# Fitting a minibinder to the helical face of RsbW

The binding site on RsbW, a serine-protein kinase from Pseudomonadota, mixes greasy leucine and methionine side chains with acids, amides and arginines. A binder has to cover the former without leaving the latter cut off from both water and hydrogen-bond partners.

Target sequence: MECAEPLVTVSFCSRASRLRLLRSVMRDAAELAKLDESQTDAMVLAVNEACMNVIQHAYGMAPDGRVDVSVIQERGALVIQVRDYADKVDVDQIRSRELDDIRPGGLGVYLMNTLMDECEFIEPPADGGNLLQMKIFTREQGEDNDISG

Starting minibinder: GLREMVRRYAGQVLRLMETEEALDYMRPVVRALRRKARRLGNNPEIQQTADVLAAYIAIEAAR

Predicted structure:
């Protein structure tokens, strides 16, 4: 049995003033999806980090860019997609390393990769800019439960 | 290294948020990192990252 219906999609302008509202919505969405407190915290923080990167790097602090965040319940995972409509970002530059930096892409990217179970840029819809997909795995894997899935 | 990366990150947060909001945001980041480090067998890299960020937050909060 599978269900890939979005729980929520939030669209907002590339302004930092919107991040508090986004975090509040993400927290409620995570709780609706029955994530535990640790997973909820991880998701809210990772989504905020992703959106800060969009504001700062994809839109270069321009305030009129569009940001779309979708939360999608899948079997075994909660999926978050962060989409912008900016020019394609240079993935190599995001993943680049400096001699003095042991975490490629800076601490924000490190946080997303550390706190989420998966984090990757995927092919956006045509003319869709950039699409970052993150996942938190949920209990549907069945490893910790006696009930067959 | 790590101290410079944390300083740069904190600076980026502070450019996007007023100081009080930035601190309120970054404190949960420290907690989430510490929780993750424990779940990964007290992963020293993650724990050190959390500690350096926590120290930076404490300095900024005292200003």
């Amino acid at each position: 049995m599978e269900c890939a219906e979005p729980l929520v999609t939030v669209s907002f302008c590339s302004r930092a003033s919107r991040l508090r509202l986004l975090r509040s919505v993400m927290r409620d969405a995570a709780e609706l999806a029955k994530l535990d407190e640790s997973q909820t915290d991880a998701m809210v923080l990772a989504v905020n980090e992703a959106c800060m990167n969009v504001i700062q790097h994809a839109y270069g602090m321009a305030p009129d860019g569009r940001v779309d965040v979708s939360v999608i319940q899948e079997r075994g995972a909660l999926v978050i997609q962060v989409r912008d409509y900016a020019d394609k970002v240079d993935v190599d530059q995001i993943r680049s390393r400096e001699l003095d930096d042991i975490r490629p892409g800076g601490l924000g990217v490190y946080l997303m990769n550390t706190l989420m179970d998966e984090c990757e840029f995927i092919e956006p819809p045509a003319d869709g800019g950039n699409l970052l997909q993150m996942k938190i795995f949920t209990r549907e894997q069945g490893e910790d439960n006696d009930i067959s899935g | 290294g790590l101290r410079e990366m944390v300083r740069r990150y904190a600076g980026q947060v502070l450019r996007l948020m007023e100081t009080e909001e930035a601190l309120d945001y970054m404190r949960p980041v420290v907690r989430a990192l510490r929780r993750k480090a424990r779940r990964l067998g007290n992963n020293p890299e993650i724990q050190q990252t959390a500690d350096v960020l926590a120290a930076y937050i404490a300095i900024e909060a005292a200003r």

All structures and outcomes here are in silico predictions, based on a model's assessment of the interface rather than on measurement. Each variant was made by substituting binder residues in the running best.

## The first helix and the central leucines

The first variant changed methionine 5 to glutamate. It ranked better and became the running best. Met5, in the binder's first helix, had rested against target Asp101, Arg103, Gly106 and Leu107, whereas glutamate found no lasting partner. The contacts did not explain the gain.

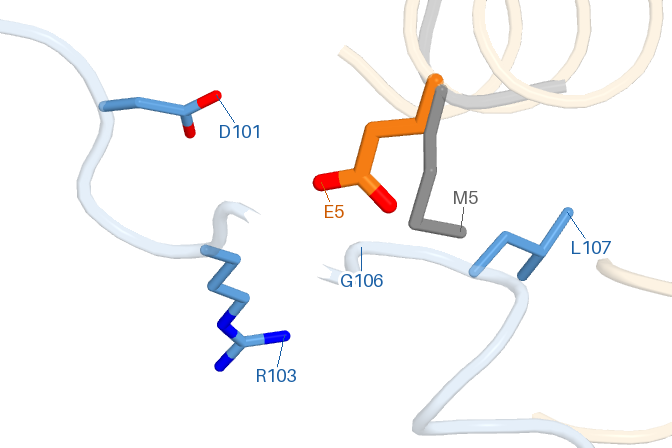
Methionine 5 (gray) to glutamate (orange), with target Asp101, Arg103, Gly106 and Leu107 in blue. These views use one predicted model apiece and draw its polar contacts as dashes; the discussion ignores those that don't recur across predictions.

Next came glutamate 5 back to methionine, methionine 17 to phenylalanine, proline 28 to leucine and valine 29 to leucine. Predicted affinity was higher, and all four were carried forward. Met5 regained target Arg103 and Leu107. In a binder loop, Phe17 settled against target Ala16, Leu19 and Met52, where methionine had only grazed the surface. In the second helix, Leu28 reached target Asp41 as well as Leu45, while Leu29 kept valine's partners, target Leu45 and Leu111. Fuller packing or the removal of a helix-straining proline may have helped.

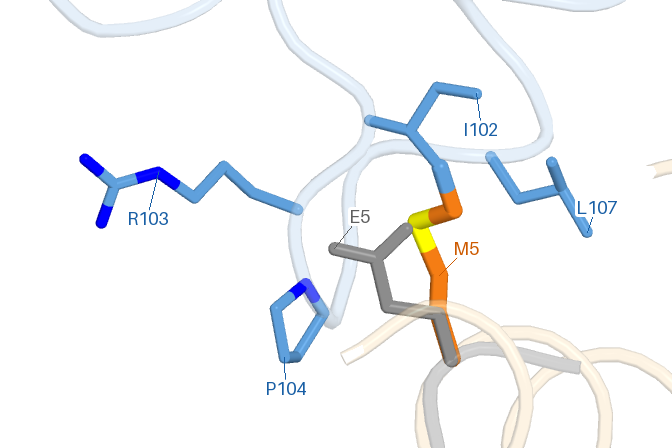
Glutamate 5 to methionine, near target Arg103 and Leu107.

Leucine 2 to phenylalanine, arginine 8 to aspartate, leucine 29 to arginine and leucine 33 to lysine together ranked far worse, and the binder could not be placed reliably. Positions 2 and 8 had lacked stable contacts, but Leu29 and Leu33 had both covered target Leu111. Putting charges on that nonpolar patch was the likeliest cause.

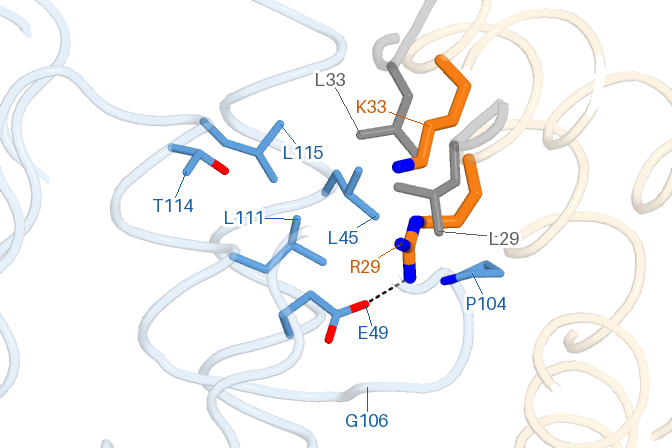
Leucine 29 to arginine and leucine 33 to lysine, near target Leu45, Leu111 and Leu115.

## Around target Met52 and Glu49

A variant combining arginine 8 to alanine, glutamine 12 to glycine, leucine 16 to arginine and leucine 28 to tyrosine was predicted to impair binding. Leu16 had nestled among target Ala16, Met52, Gln56 and Met61, while arginine offered only a hydrogen bond to Gln56. Ala8 and Gly12 had no steady partners, and Tyr28 added contacts with target Asp41 and Val44. The lost packing at 16 was a plausible cause, though glycine may also have loosened the helix.

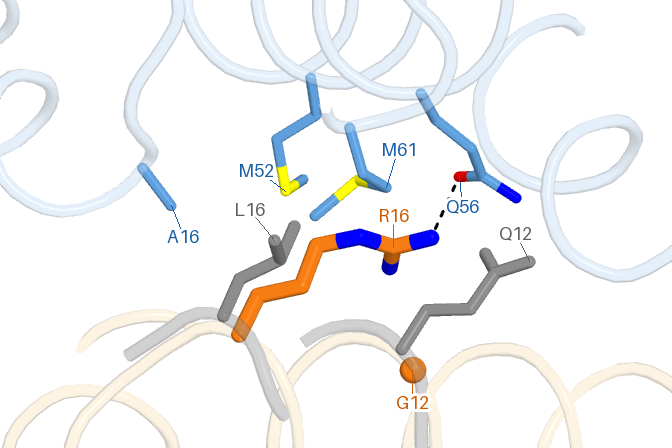
Leucine 16 to arginine and glutamine 12 to glycine, near target Ala16, Met52, Gln56 and Met61.

With glutamate 4 to arginine, tyrosine 9 to tryptophan, phenylalanine 17 to methionine and leucine 28 to lysine, predicted affinity was essentially unchanged, so the running best stood. Trp9, another aromatic hydrogen-bond donor, preserved tyrosine's bond to target Glu49 and its packing against Leu107 and Leu111. Arg4 stayed out of the interface. Positions 17 and 28 lost contacts, perhaps offset by new ones along the first helix.

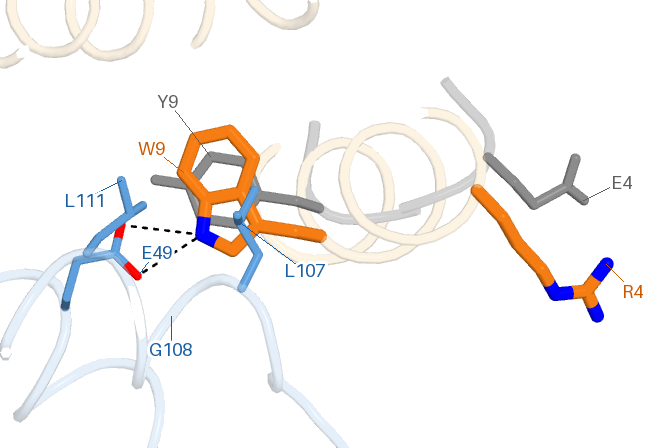
Tyrosine 9 to tryptophan and glutamate 4 to arginine, with target Glu49, Leu107 and Leu111.

Leucine 16 to phenylalanine, alone, ranked about the same and was not kept. The ring retained leucine's partners and also reached target Leu19 and Ile55. There seemed to be room for a larger nonpolar group, but no reward for it.

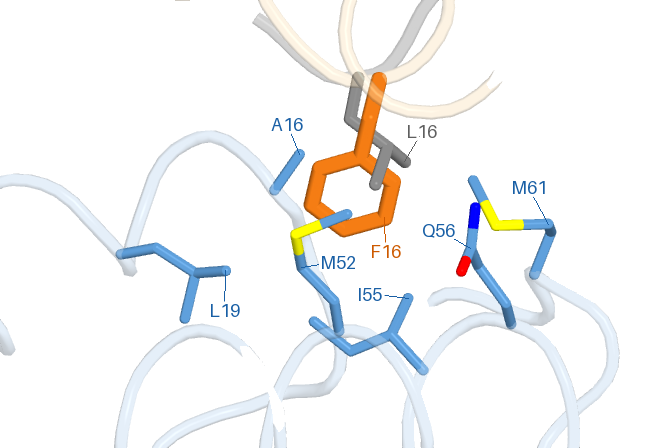
Leucine 16 to phenylalanine, among target Leu19, Met52, Ile55 and Met61.

Phenylalanine 17 to tyrosine, leucine 29 to phenylalanine, alanine 32 to glycine and glutamate 45 to asparagine were predicted to diminish binding sharply. Tyr17 hydrogen-bonded to target Asn48 but left Leu19 and Met52. Phe29 now also pressed against target Glu49, and Asn45 lost touch with target Tyr110. Nearby, binder Tyr25 lost its bond to the backbone of target Leu45. Crowding by Phe29 or a helix weakened by Gly32 could have contributed, but neither was tested alone.

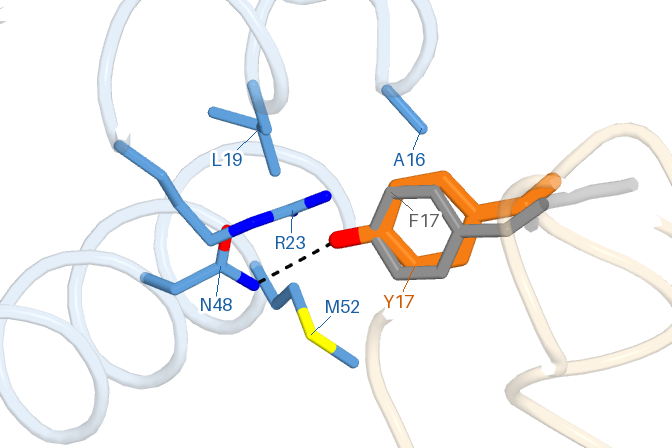
Phenylalanine 17 to tyrosine, near target Ala16, Leu19, Asn48 and Met52.

## Along the binder's second helix

Shortening glutamate 21 to aspartate was computed to be neutral, leaving the running best in place. Glutamate had formed salt bridges with target Arg20 and Arg23, and aspartate kept only the latter. A bridge gained between binder Arg31 and target Glu37 may have compensated.

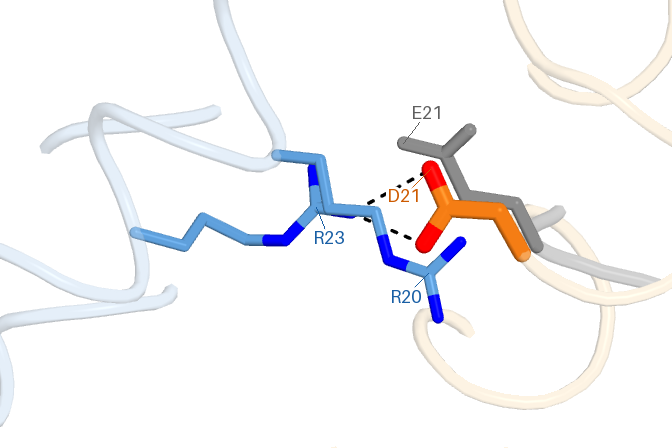
Glutamate 21 to aspartate, beside target Arg20 and Arg23.

Leucine 28 to tyrosine, now by itself, ranked level with the running best and was set aside. Tyrosine kept leucine's packing, reached target Val44 and hydrogen-bonded to target Asp41. This suggested that the earlier loss in a variant containing Tyr28 came from its companion substitutions.

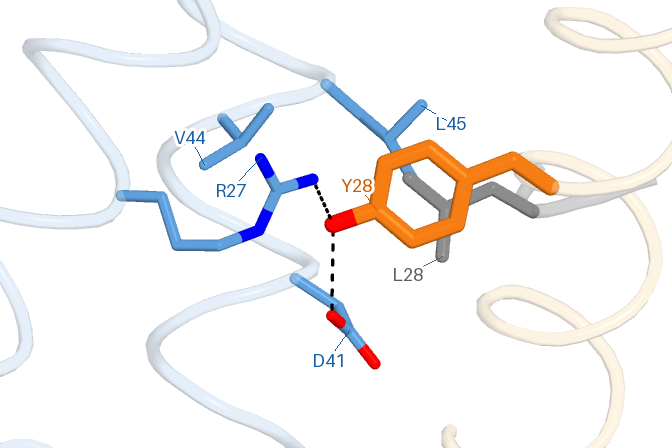
Leucine 28 to tyrosine, near target Asp41, Val44 and Leu45.

The charge reversal of arginine 39 to glutamate left predicted affinity similar and was not adopted. A glancing contact with target Ser38 became a hydrogen bond, which may be worth little at an edge where water competes.

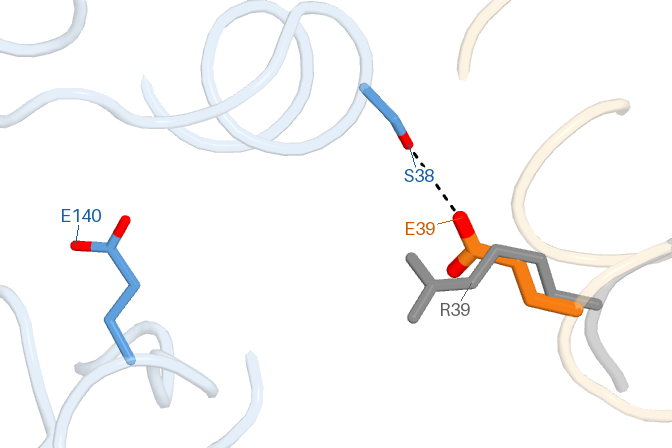
Arginine 39 to glutamate, with target Ser38 and Glu140.

Methionine 5 to glutamate, tyrosine 25 to arginine, glutamate 45 to phenylalanine and isoleucine 46 to tryptophan were computed to be highly unfavorable, with no dependable bound arrangement. Tyr25 had lain against target Arg23, Leu45 and Asn48 while hydrogen-bonding to Asn48, Glu49 and the Leu45 backbone. Arginine probably could not reproduce that fit. The bulky rings in the third helix, which had touched target Tyr110 and Thr114, may also have interfered.

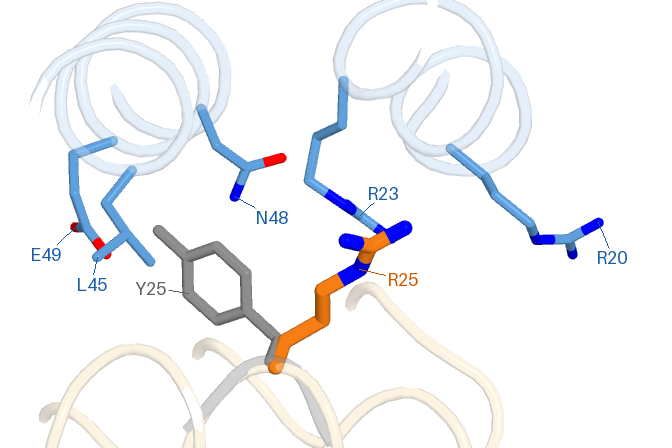
Tyrosine 25 to arginine, laid onto the earlier design's pose, with target Arg23, Leu45, Asn48 and Glu49.

## The first helix and the loop beyond it

A variant with methionine 5 to leucine, glutamine 12 to glutamate, phenylalanine 17 to methionine and leucine 29 to valine ranked about the same and was not retained. Leu5 and Val29 kept their predecessors' partners, Glu12 skimmed target Gln56, and Met17 made only faint contact. Since undoing the substitutions at 17 and 29 cost little here, replacing Pro28 may have mattered more in the earlier gain, although no variant isolated it.

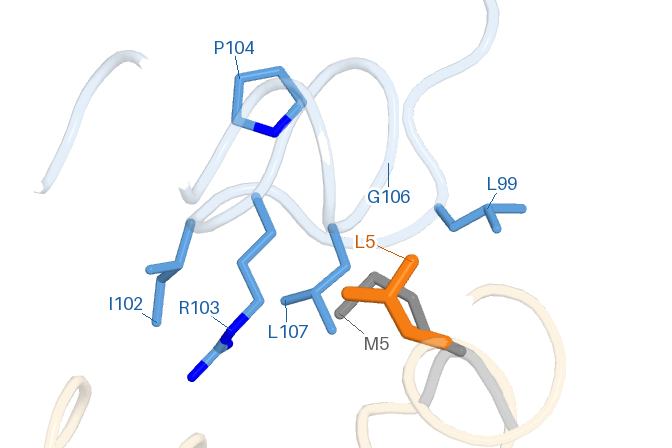
Methionine 5 to leucine, near target Arg103, Gly106 and Leu107.

After valine 13 to serine, phenylalanine 17 to methionine, leucine 33 to alanine and glutamate 45 to proline, predicted affinity was much lower. The binder shifted. Ser13, replacing a valine that had brushed target Met52, bonded to target Asn48 and Glu49, while binder Tyr9 lost its hold on Glu49. Ala33 scarcely reached target Leu111, and Pro45 left target Tyr110 and may have distorted its helix. Met17 had been tolerated before, making the other substitutions likelier causes.

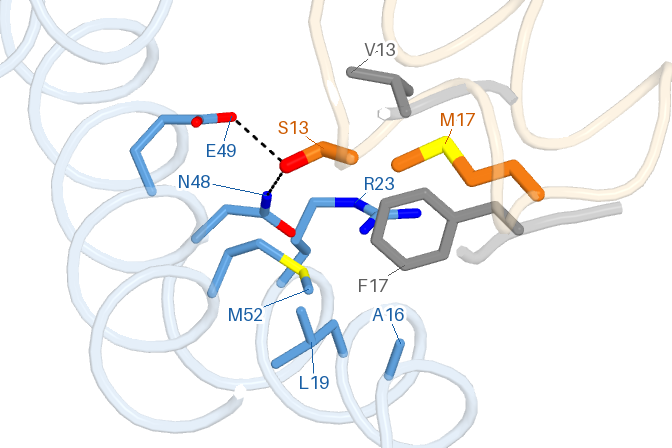
Phenylalanine 17 to methionine and valine 13 to serine, near target Asn48, Glu49 and Met52.

On its own, glutamine 12 to glutamate made no appreciable difference to predicted binding and was dropped. Both side chains merely grazed target Gln56, so the new charge probably had little to act on.

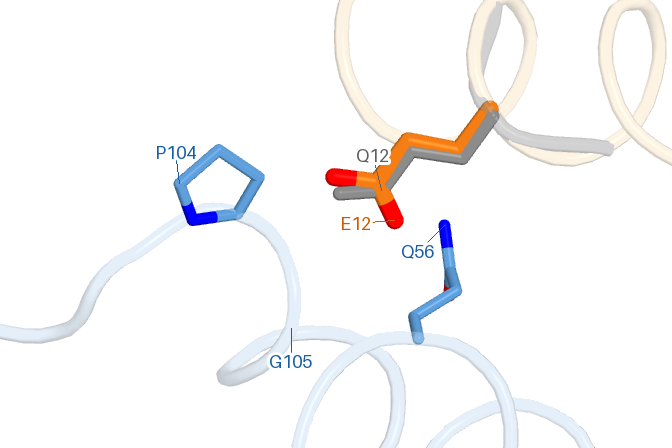
Glutamine 12 to glutamate, with target Gln56, Pro104 and Gly105.

## The edges of the site

Arginine 39 to lysine ranked on a par with the running best, which stayed. The positive charge remained, and only a marginal contact with target Ser38 disappeared.

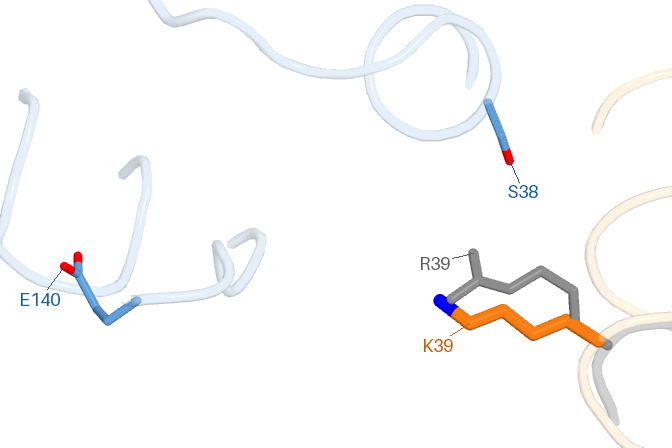
Arginine 39 to lysine, with target Ser38 and Glu140.

Methionine 5 to isoleucine was computed to be neutral and was not carried forward. The branched side chain stayed on target Leu107 and traded Arg103 for Ile102, consistent with a permissive position.

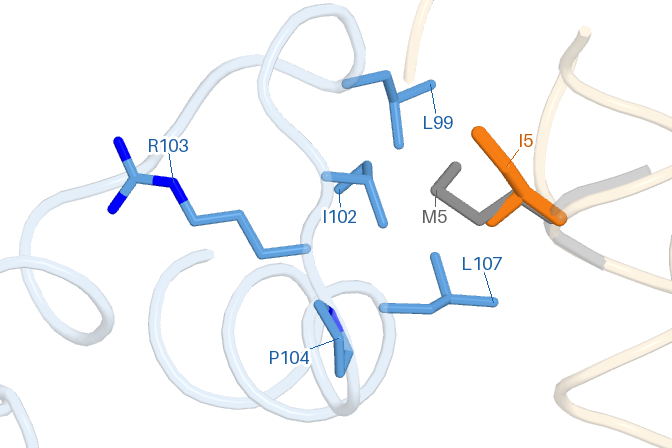
Methionine 5 to isoleucine, near target Ile102, Arg103 and Leu107.

Changing arginine 35 to glutamate left predicted affinity about where it was, and the running best held. Salt bridges to target Glu37 and Asp41 vanished, but binder Lys36 paired with target Asp117 and binder Arg39 with target Asp36, possibly making up the difference.

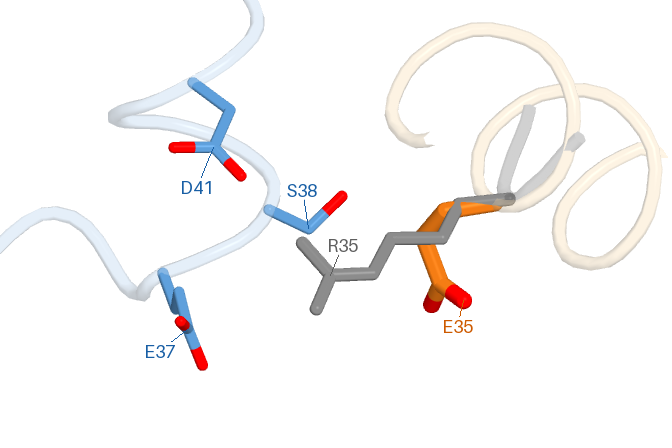
Arginine 35 to glutamate, near target Glu37, Ser38 and Asp41.

## The whole interface

The best design overall was the second variant, which ranked far better than the start and had a confidently predicted interface. Its net substitutions were methionine 17 to phenylalanine, proline 28 to leucine and valine 29 to leucine.

Final sequence: GLREMVRRYAGQVLRLFETEEALDYMRLLVRALRRKARRLGNNPEIQQTADVLAAYIAIEAAR

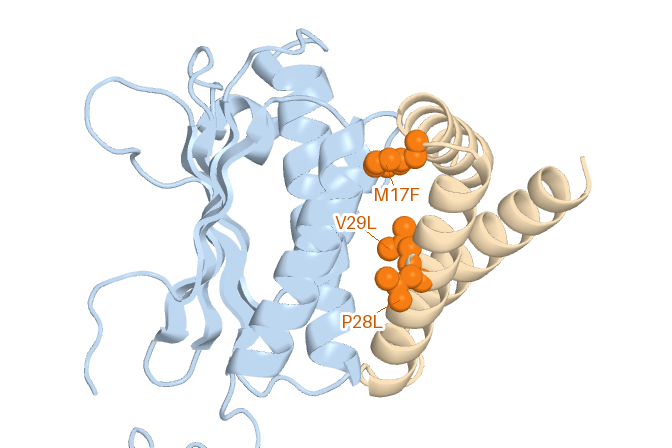
The final complex, with the target pale blue, the binder pale orange and side chains that differ from the start as orange spheres.

The predictions favored a nonpolar core around well-placed hydrogen bonds. On the binder, that meant leucine or valine at 29 and leucine at 33 over the target's Leu45 and Leu111 patch, and leucine or phenylalanine at 16 beside target Met52. Tyr25 and either tyrosine or tryptophan at 9 supplied the bonds to target Glu49, with Tyr25 also engaging target Asn48. Position 17 accepted phenylalanine or methionine, 28 accepted several replacements for proline, and either acid at 21 paired with target Arg23. Positions 5, 35 and 39 were forgiving.

The predictions disfavored variants that put charges at 16, 25, 29 or 33, shrank Leu33, enlarged Leu29, or introduced glycine or proline into helices. Those warnings are inferences from grouped substitutions. Extra contacts alone were no guarantee of higher predicted affinity.